An arginine on one helix is the landmark of this site, a long, positively charged side chain among alanines and other nonpolar residues, with a short strand nearby. The target is a PadR family transcriptional regulator from an unclassified Curtobacterium, possibly just one domain of it, and the binder is a nanobody. All the structures and outcomes here are computed, and none comes from an experiment.

The target: MDAIQRVTRPTASVLETMLGHRQPMWGLRLAKETSLAPATVYSLLARLERAGVVASSWEEETERPGPRRRLYELTQDGAIVAAAAVRAYAAKGTRAPRAAGLAGRTQ

The starting nanobody: QVQLVESGGGLVQTGGSLRLSCAASGRTSSIYATGWFRQAPGKEREFVSSIYWDDGETFYANSVKGRFTISRDNAKNTVYLQMNSLKAEDTAVYYCAAVAIIPVDDDYIVYRPYWGQGTQVTVSS

A model of the two together, with the target as the first chain:
Amino acid sequence: MDAIQRVTRPTASVLETMLGHRQPMWGLRLAKETSLAPATVYSLLARLERAGVVASSWEEETERPGPRRRLYELTQDGAIVAAAAVRAYAAKGTRAPRAAGLAGRTQ
Amino acid sequence: QVQLVESGGGLVQTGGSLRLSCAASGRTSSIYATGWFRQAPGKEREFVSSIYWDDGETFYANSVKGRFTISRDNAKNTVYLQMNSLKAEDTAVYYCAAVAIIPVDDDYIVYRPYWGQGTQVTVSS
């Protein structure tokens, strides 16, 4: 993964949320948890997926009615980049970094 | 542009100790963080520990807290993982990883991951 990334507050929020969850998540849940407009979240996820930071898959068969949802998760490379980017972003804003290692395992 | 070489793996008895090394070469001034991950047979790769090069802040997985210590030697561009009180559950291939930050211009920063090839740690009774 050799991407030029500009980390904005919305991008940092999405990455931080994904680092805090060990399970793949659908885009509307990410939008709810980050308080971002769904269109913003889907645009970010598309860019992150093209960069290899995020991967998507379809939800496994469930008892929930309706169509299966597209789920998003950090790739192995994406998780380590995301942890570093979130921390670097927080340091610039004078806000204390959230306690996350290179994969956020102990949150 | 950054190369990571792990060393120090091997066979050790339960309760024993090992020290892993991750030597970085190339454009090491761009390194922002270095960490250790491990992968046991049939399991996904998991985070073990990390250290940030700007201020020395460290992080540990809950399963290793109090037993493992990460440290850095700036002069040698080398990160160490001291593993004490080893358990059978610590048996895995241990991978060094680093993230470099490369500013391109005022608006863009490149975050680039690097991985070593891994070193085997085996803990036997």

Numbering runs sequentially along each chain and follows no antibody scheme. That arginine is the target's Arg87, and at the start the binder surrounds it with Tyr32 from CDR1 and Tyr52, Asp54, Asp55 and Glu57 from CDR2. CDR3 lies along the target's strand, Gln5 to Val7, and against the helix, while framework residues meet the target's Ile80 and Leu102. Every swap is made in the binder, and each variant is built on and compared with the incumbent, the best design so far.

Q: What happens with Y32K in CDR1 and Y52T in CDR2?

A: The calculation strongly disfavors the pair, and finds no reliable pose. Tyr32 had lain against target Ala84 and Ala88 and hydrogen-bonded to Arg87, while Tyr52 rested on that arginine. Removing both rings and putting a positive lysine near a positive arginine could each be costly.

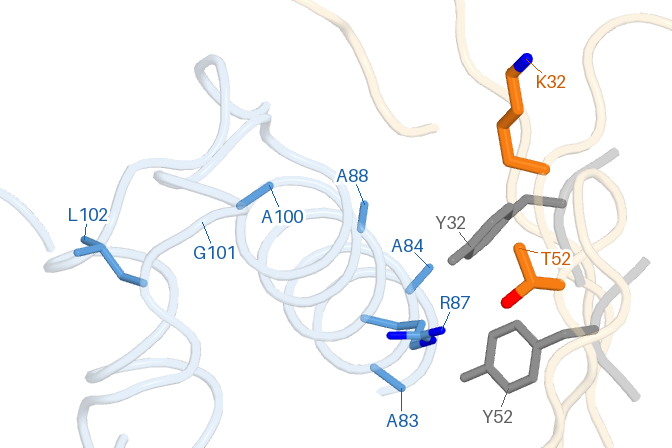
Y52T and Y32K near target Ala84, Arg87 and Ala88, with old side chains gray, new ones orange and target residues blue. Only one of the repeated predictions is pictured each time, with dashes for its possible hydrogen bonds; the text follows the consensus of the predictions, so the two can differ.

Q: What about A33S in CDR1 with Y52E?

A: A large predicted loss, with no dependable complex to inspect. Binder Ala33 only grazed target Leu102. Glutamate at 52 might seem a natural partner for Arg87, but it gives up the ring and crowds an already acidic loop, which may be the trouble.

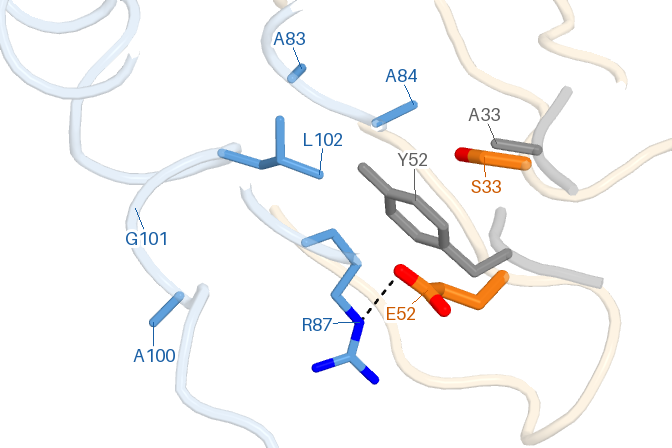
Y52E and A33S, with target Arg87, Ala100 and Leu102.

Q: How do Y111F and P113L, both in CDR3, fare?

A: They are expected to enhance affinity greatly, and the variant becomes the incumbent. Phe111 keeps the tyrosine's contacts with target Val7, Val81, Ala84 and Ala85, adds Ala88, and takes over the backbone hydrogen bond to Gln5 from binder Ile109. Leu113 covers target Asp77 and Ile80, where proline also reached Met1 and Val81. Shedding a hydroxyl in a nonpolar patch and replacing a rigid proline may let the loop settle better, though the credit cannot be divided.

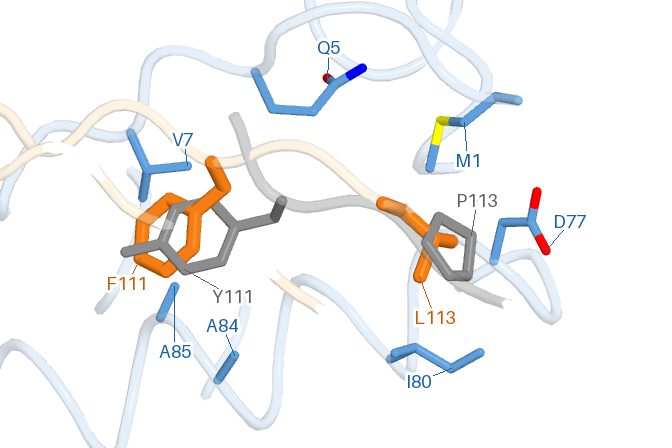
Y111F and P113L, with target Gln5, Val7, Asp77, Ile80 and Ala85.

Q: What follows from E57K in CDR2 and L113M in CDR3?

A: The modelled interaction gets much weaker, and the pose becomes uncertain. Glu57 formed a salt bridge with target Arg87, which lysine would be expected to repel. Methionine is a gentler change, but it may cover target Ile80 less snugly than leucine.

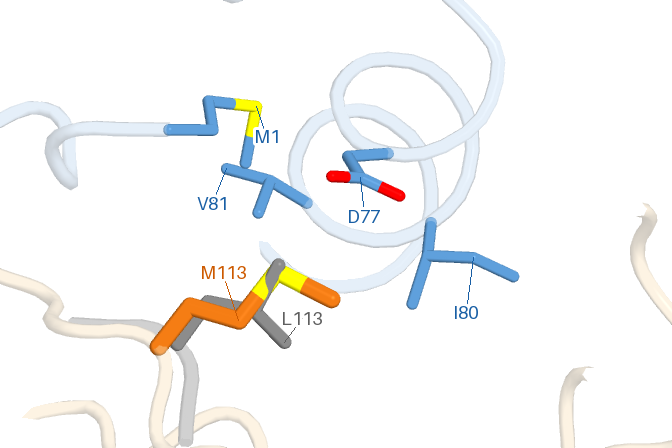
L113M, with target Met1, Asp77, Ile80 and Val81.

Q: And I109L with F111I, in CDR3?

A: This is a predicted gain, and both swaps are carried forward. Leu109 keeps the backbone bond to target Val7 and the contact with Tyr89, but gives up Ala88, Lys92 and a hydrogen bond to Tyr89. Ile111 retains the backbone bond to target Gln5 and touches Val7, Val81 and Ala85, leaving Ala84 to binder Ile101. Both swapped residues touch less than before, so better fit is a likelier explanation than more coverage.

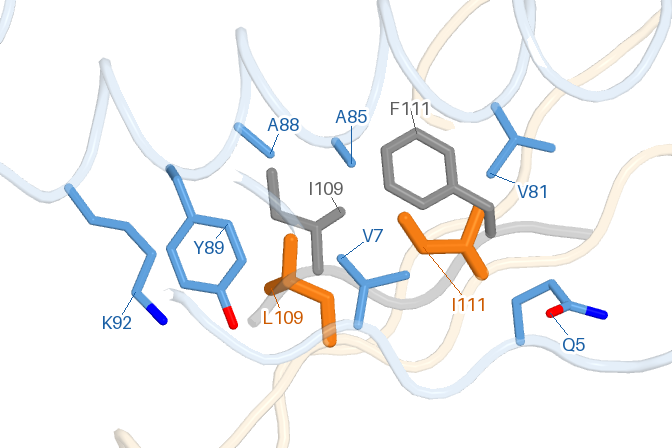
F111I and I109L, with target Gln5, Val7, Val81, Ala85 and Tyr89.

Q: What do S50W in CDR2 and V110F in CDR3 do?

A: Predicted binding is about the same, so the incumbent stays. Trp50 reaches target Ile80 but loses the serine's contact and hydrogen bond with Leu102. Phe110 settles on target Ile4 and Arg6, where valine only skimmed the chain. The gains and losses may cancel.

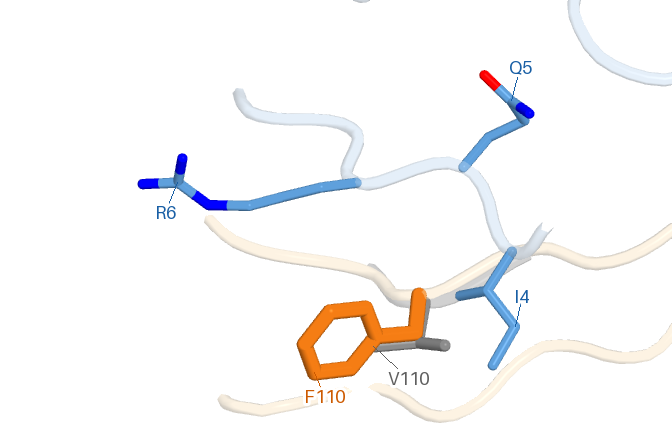
V110F, with target Ile4, Gln5 and Arg6.

Q: What comes of L109I and I111Y, the starting residues at these CDR3 positions?

A: The pair is predicted to weaken binding. Ile109 loses the backbone bond to target Val7 and the contact with Tyr89. Tyr111 still fills the nonpolar patch, but lacks the backbone bond to Gln5. Binder Arg112 gains a salt bridge with target Asp2, which apparently cannot make up for the lost strand pairing.

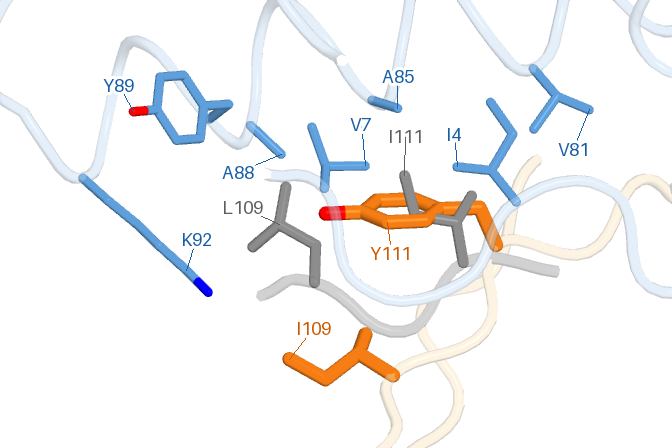
I111Y and L109I, with target Val7, Val81, Ala85 and Tyr89.

Q: Suppose CDR3 takes L109V and L113V?

A: The result is a large predicted loss, with no trustworthy pose. Leu109 reached target Tyr89, and Leu113 lay on Met1, Asp77 and Ile80. Valine is also nonpolar, but it is shorter and branches next to the backbone, so it may fall short at either place.

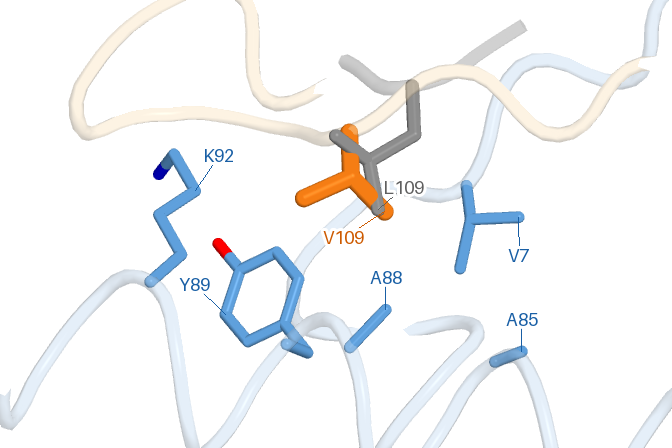
L109V, with target Val7, Tyr89 and Lys92.

Q: How does G35Q in CDR1 do alongside L109S?

A: This variant is expected to reduce affinity sharply. Ser109 keeps the backbone bond to target Val7 but no longer reaches Tyr89, suggesting that the side chain matters too. Gln35 merely brushes target Ile80, as glycine did Leu102, and its bulk may disturb the nanobody. Binder Trp115 also loses its hydrogen bond to target Asp77.

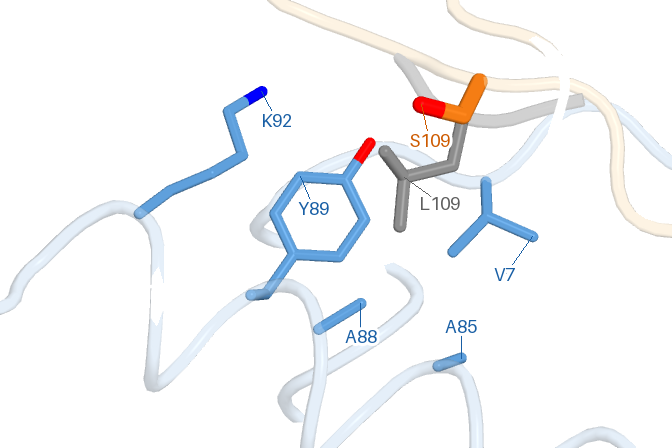
L109S, with target Val7, Ala88 and Tyr89.

Q: What is the effect of Y32A in CDR1 with E57R in CDR2?

A: The modelled interaction gets weaker. Ala32 makes no lasting contact, whereas tyrosine covered target Ala84 and Ala88 and hydrogen-bonded to Arg87 and the Ala88 backbone. Arg57 gives up the salt bridge to Arg87 and only grazes target Ala100. Either loss could account for the result.

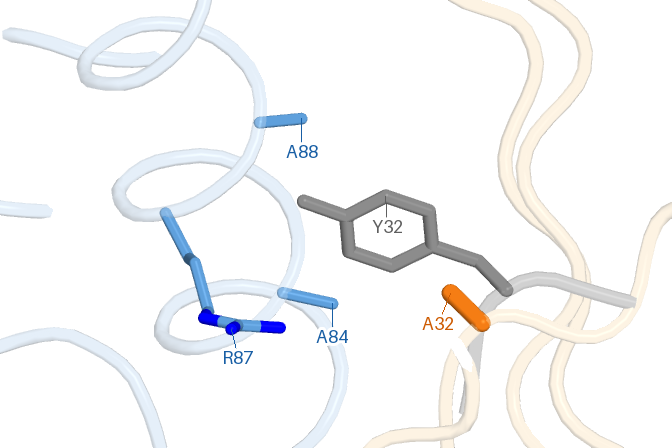
Y32A, with target Ala84, Arg87 and Ala88.

Q: And if Y32N is paired with Y52W?

A: The calculation disfavors it. Asn32 drops out of the interface, so a small polar group seems no substitute for the tyrosine. Trp52 lies on target Arg87 and Ala84, but without the hydrogen bond to the Ala100 backbone. New bonds from binder Asp106 and Asp107 to target Arg9 do not appear to compensate.

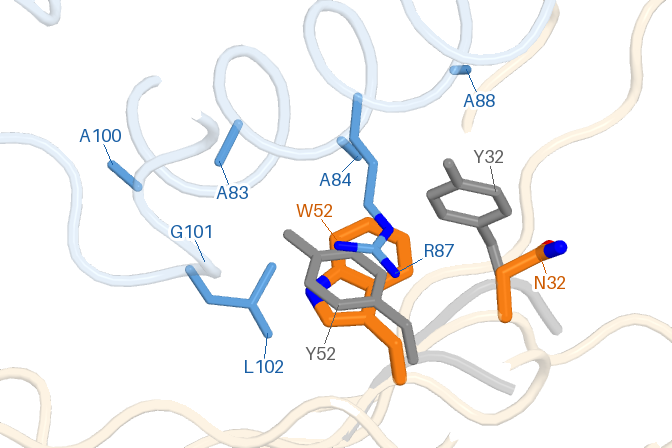
Y52W and Y32N, with target Ala84, Arg87, Ala88 and Ala100.

Q: Where do D55R in CDR2 and I101T in CDR3 lead?

A: To a predicted loss. Asp55 paired with target Arg87 and Ile101 leaned on target Ala84, and neither replacement holds a contact. Reversing the charge and trimming the nonpolar side chain are both plausible causes.

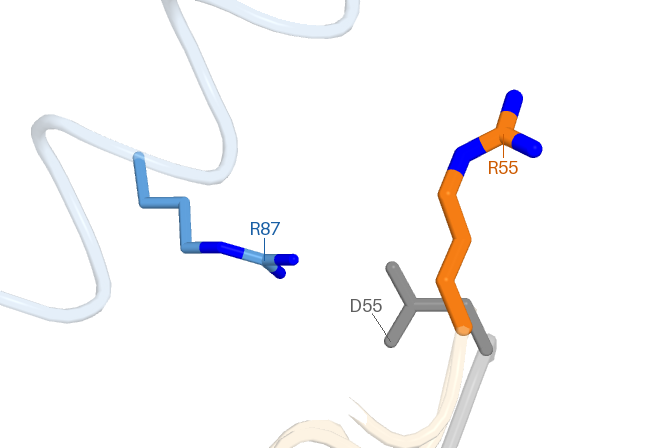
D55R, with target Arg87.

Q: How does the model treat Y52L in CDR2 with L113D in CDR3?

A: It predicts much weaker binding and cannot place the nanobody with confidence. Leucine lacks the flat ring that Tyr52 laid on target Arg87, as well as its hydroxyl. Aspartate at 113 would put a negative charge beside target Asp77 and against nonpolar Ile80, probably a poor match for both.

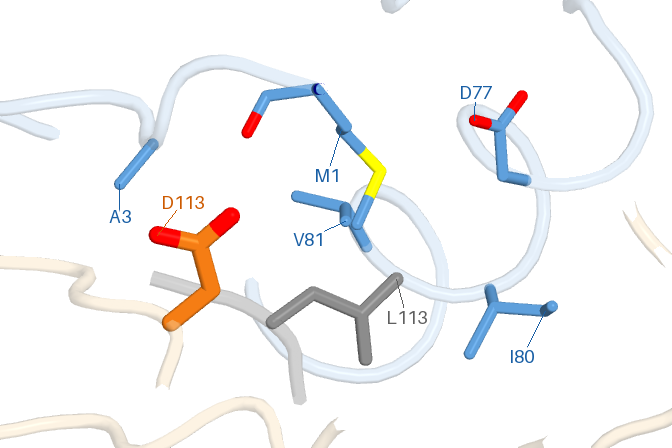
L113D, with target Met1, Asp77 and Ile80.

Q: What about S50W together with I101V in CDR3?

A: The calculation shows no real preference, and the incumbent stands. Trp50 again trades target Leu102 for Ile80, while Val101 only skims target Ala84 and Ala88. Tryptophan at 50 has now been tolerated with different partners, without an evident benefit.

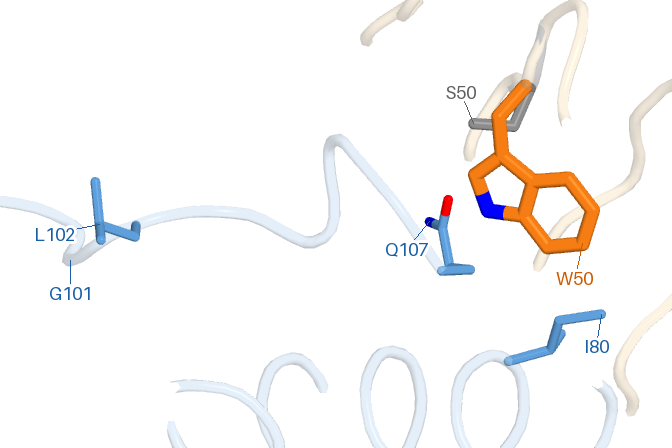
S50W, with target Ile80, Gly101 and Leu102.

Q: What does T34M in CDR1 with Y52W give?

A: Expected affinity is essentially unchanged, and neither swap is kept. Met34, like threonine, hardly meets target Leu102. Trp52 spreads over target Ala83, Ala84, Arg87 and Ala100 to Leu102, and keeps the hydrogen bond to the Ala100 backbone. A larger ring thus seems acceptable, which points to Y32N as the likelier cause of the earlier loss with Y52W.

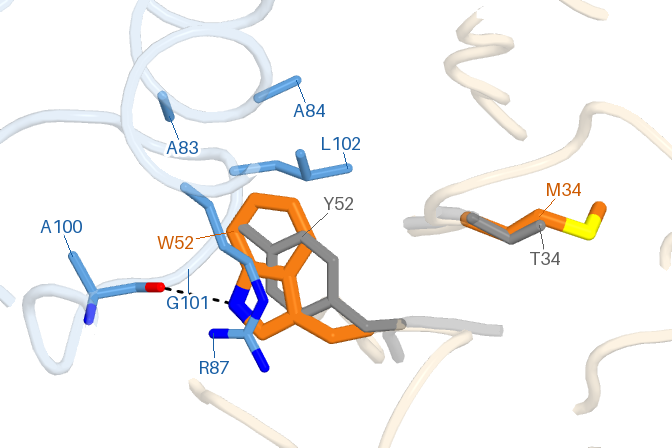
Y52W and T34M, with target Ala83, Arg87, Ala100 and Leu102.

Q: How do V99Y and I111E in CDR3 turn out?

A: They are strongly disfavored by the calculation, leaving no credible pose. Val99 sat against target Ala84, where tyrosine may be too large. Glutamate at 111 would bury a charge among target Val7, Val81 and Ala85, with no partner there to offset it.

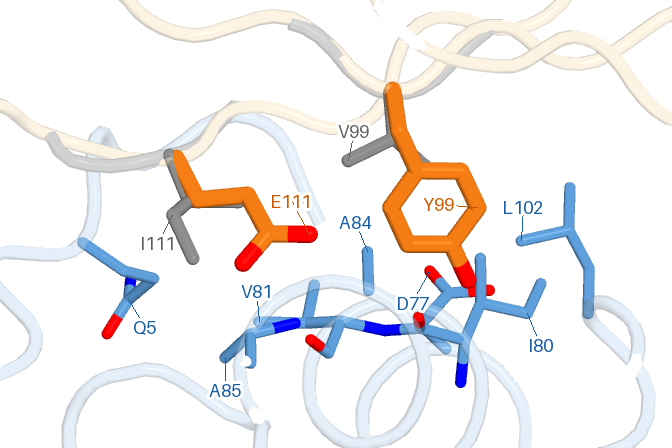
I111E and V99Y, laid onto the incumbent's pose, with target Gln5, Val81, Ala84 and Ala85.

Q: What happens when CDR2 takes Y52G and D55N?

A: Binding is predicted to weaken greatly. Gly52 has no side chain to offer target Arg87, and neutral Asn55 keeps only a faint contact in place of the salt bridge. Binder Tyr32 also leaves target Ala84 and Ala88 to lie on the arginine, hinting that these residues support one another.

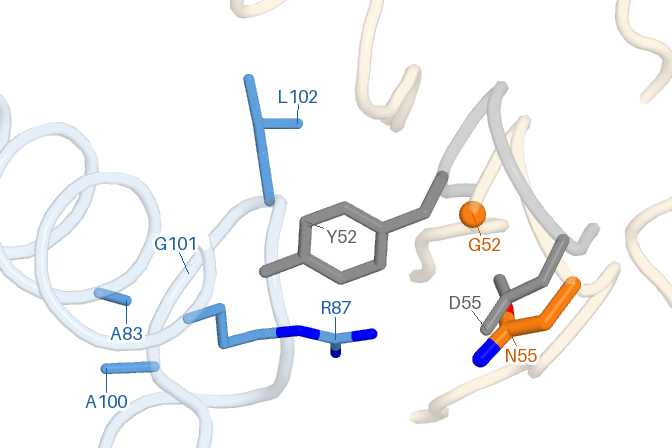
Y52G and D55N, with target Arg87, Ala100 and Leu102.

Q: And I111Y with R112T in CDR3?

A: The pair is expected to reduce affinity. Tyr111 makes its backbone bond with target Ile4 instead of Gln5, and trades Val81 for Ala88. Thr112 loses the arginine's contact with target Ile4 and its hydrogen bond to the Asp2 backbone. In every model with tyrosine at 111, that residue misses the Gln5 bond, so it may misalign the strand.

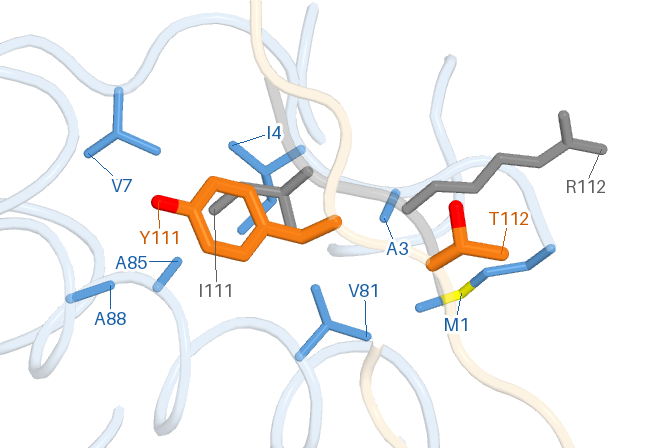
I111Y and R112T, with target Ile4, Val7, Val81 and Ala85.

Q: What do D107N and Y108F in CDR3 bring?

A: The modelled interaction holds roughly level, so the incumbent remains. Asn107 stays at the fringe, near target Thr8 and Tyr89, and Phe108 rests on Arg6 and Thr8 just as tyrosine did. Neither the charge nor the hydroxyl seems to matter much.

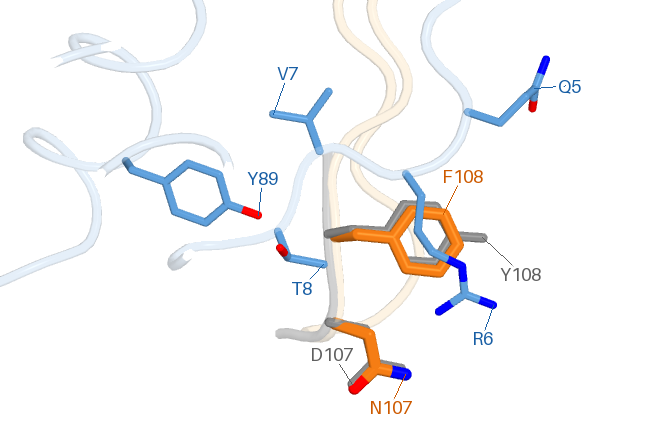
Y108F and D107N, with target Arg6, Thr8 and Tyr89.

The best design overall carries I109L, Y111I and P113L. It has a confidently modelled interface and is predicted to bind far more strongly than the starting nanobody.

Its sequence: QVQLVESGGGLVQTGGSLRLSCAASGRTSSIYATGWFRQAPGKEREFVSSIYWDDGETFYANSVKGRFTISRDNAKNTVYLQMNSLKAEDTAVYYCAAVAIIPVDDDYLVIRLYWGQGTQVTVSS

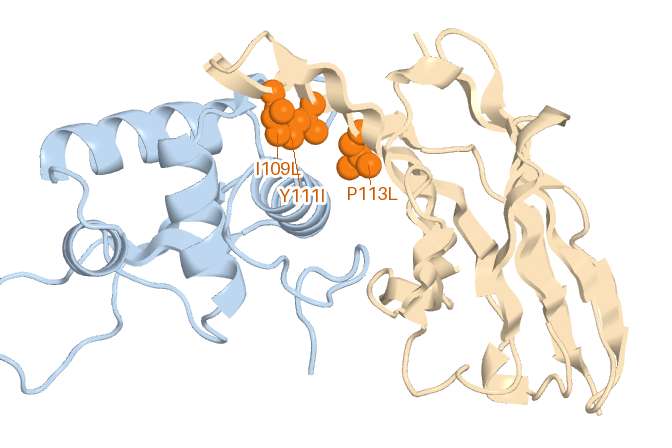
The whole final complex, with the target pale blue, the binder pale orange and the side chains that differ from the start as orange spheres.

So what does this target want? Around its Arg87, the predictions favor aromatic rings and negative charge: tyrosine at binder position 32, tyrosine or tryptophan at 52, and the acidic Asp54, Asp55 and Glu57. Along its strand and the neighbouring helix, they favor a CDR3 that pairs backbone to backbone with target Gln5 and Val7 and presents well-fitted nonpolar side chains. That means leucine at 109 against target Tyr89, isoleucine at 111 among Val7, Val81 and Ala85, and leucine at 113 over Ile80. Binder Val99 and Ile101 cover target Ala84, while Phe37, Phe47 and Trp115 cover Ile80 and Leu102 between them.

Binder positions 34, 50, 107, 108 and 110 tolerate the swaps tried, with no predicted gain. Because swaps came in pairs, individual blame is an inference, but the predictions argue against positive charge near target Arg87, losing the ring at binder 32 or 52, acids at 111 or 113, shorter side chains at 109, and anything that loosens the strand pairing.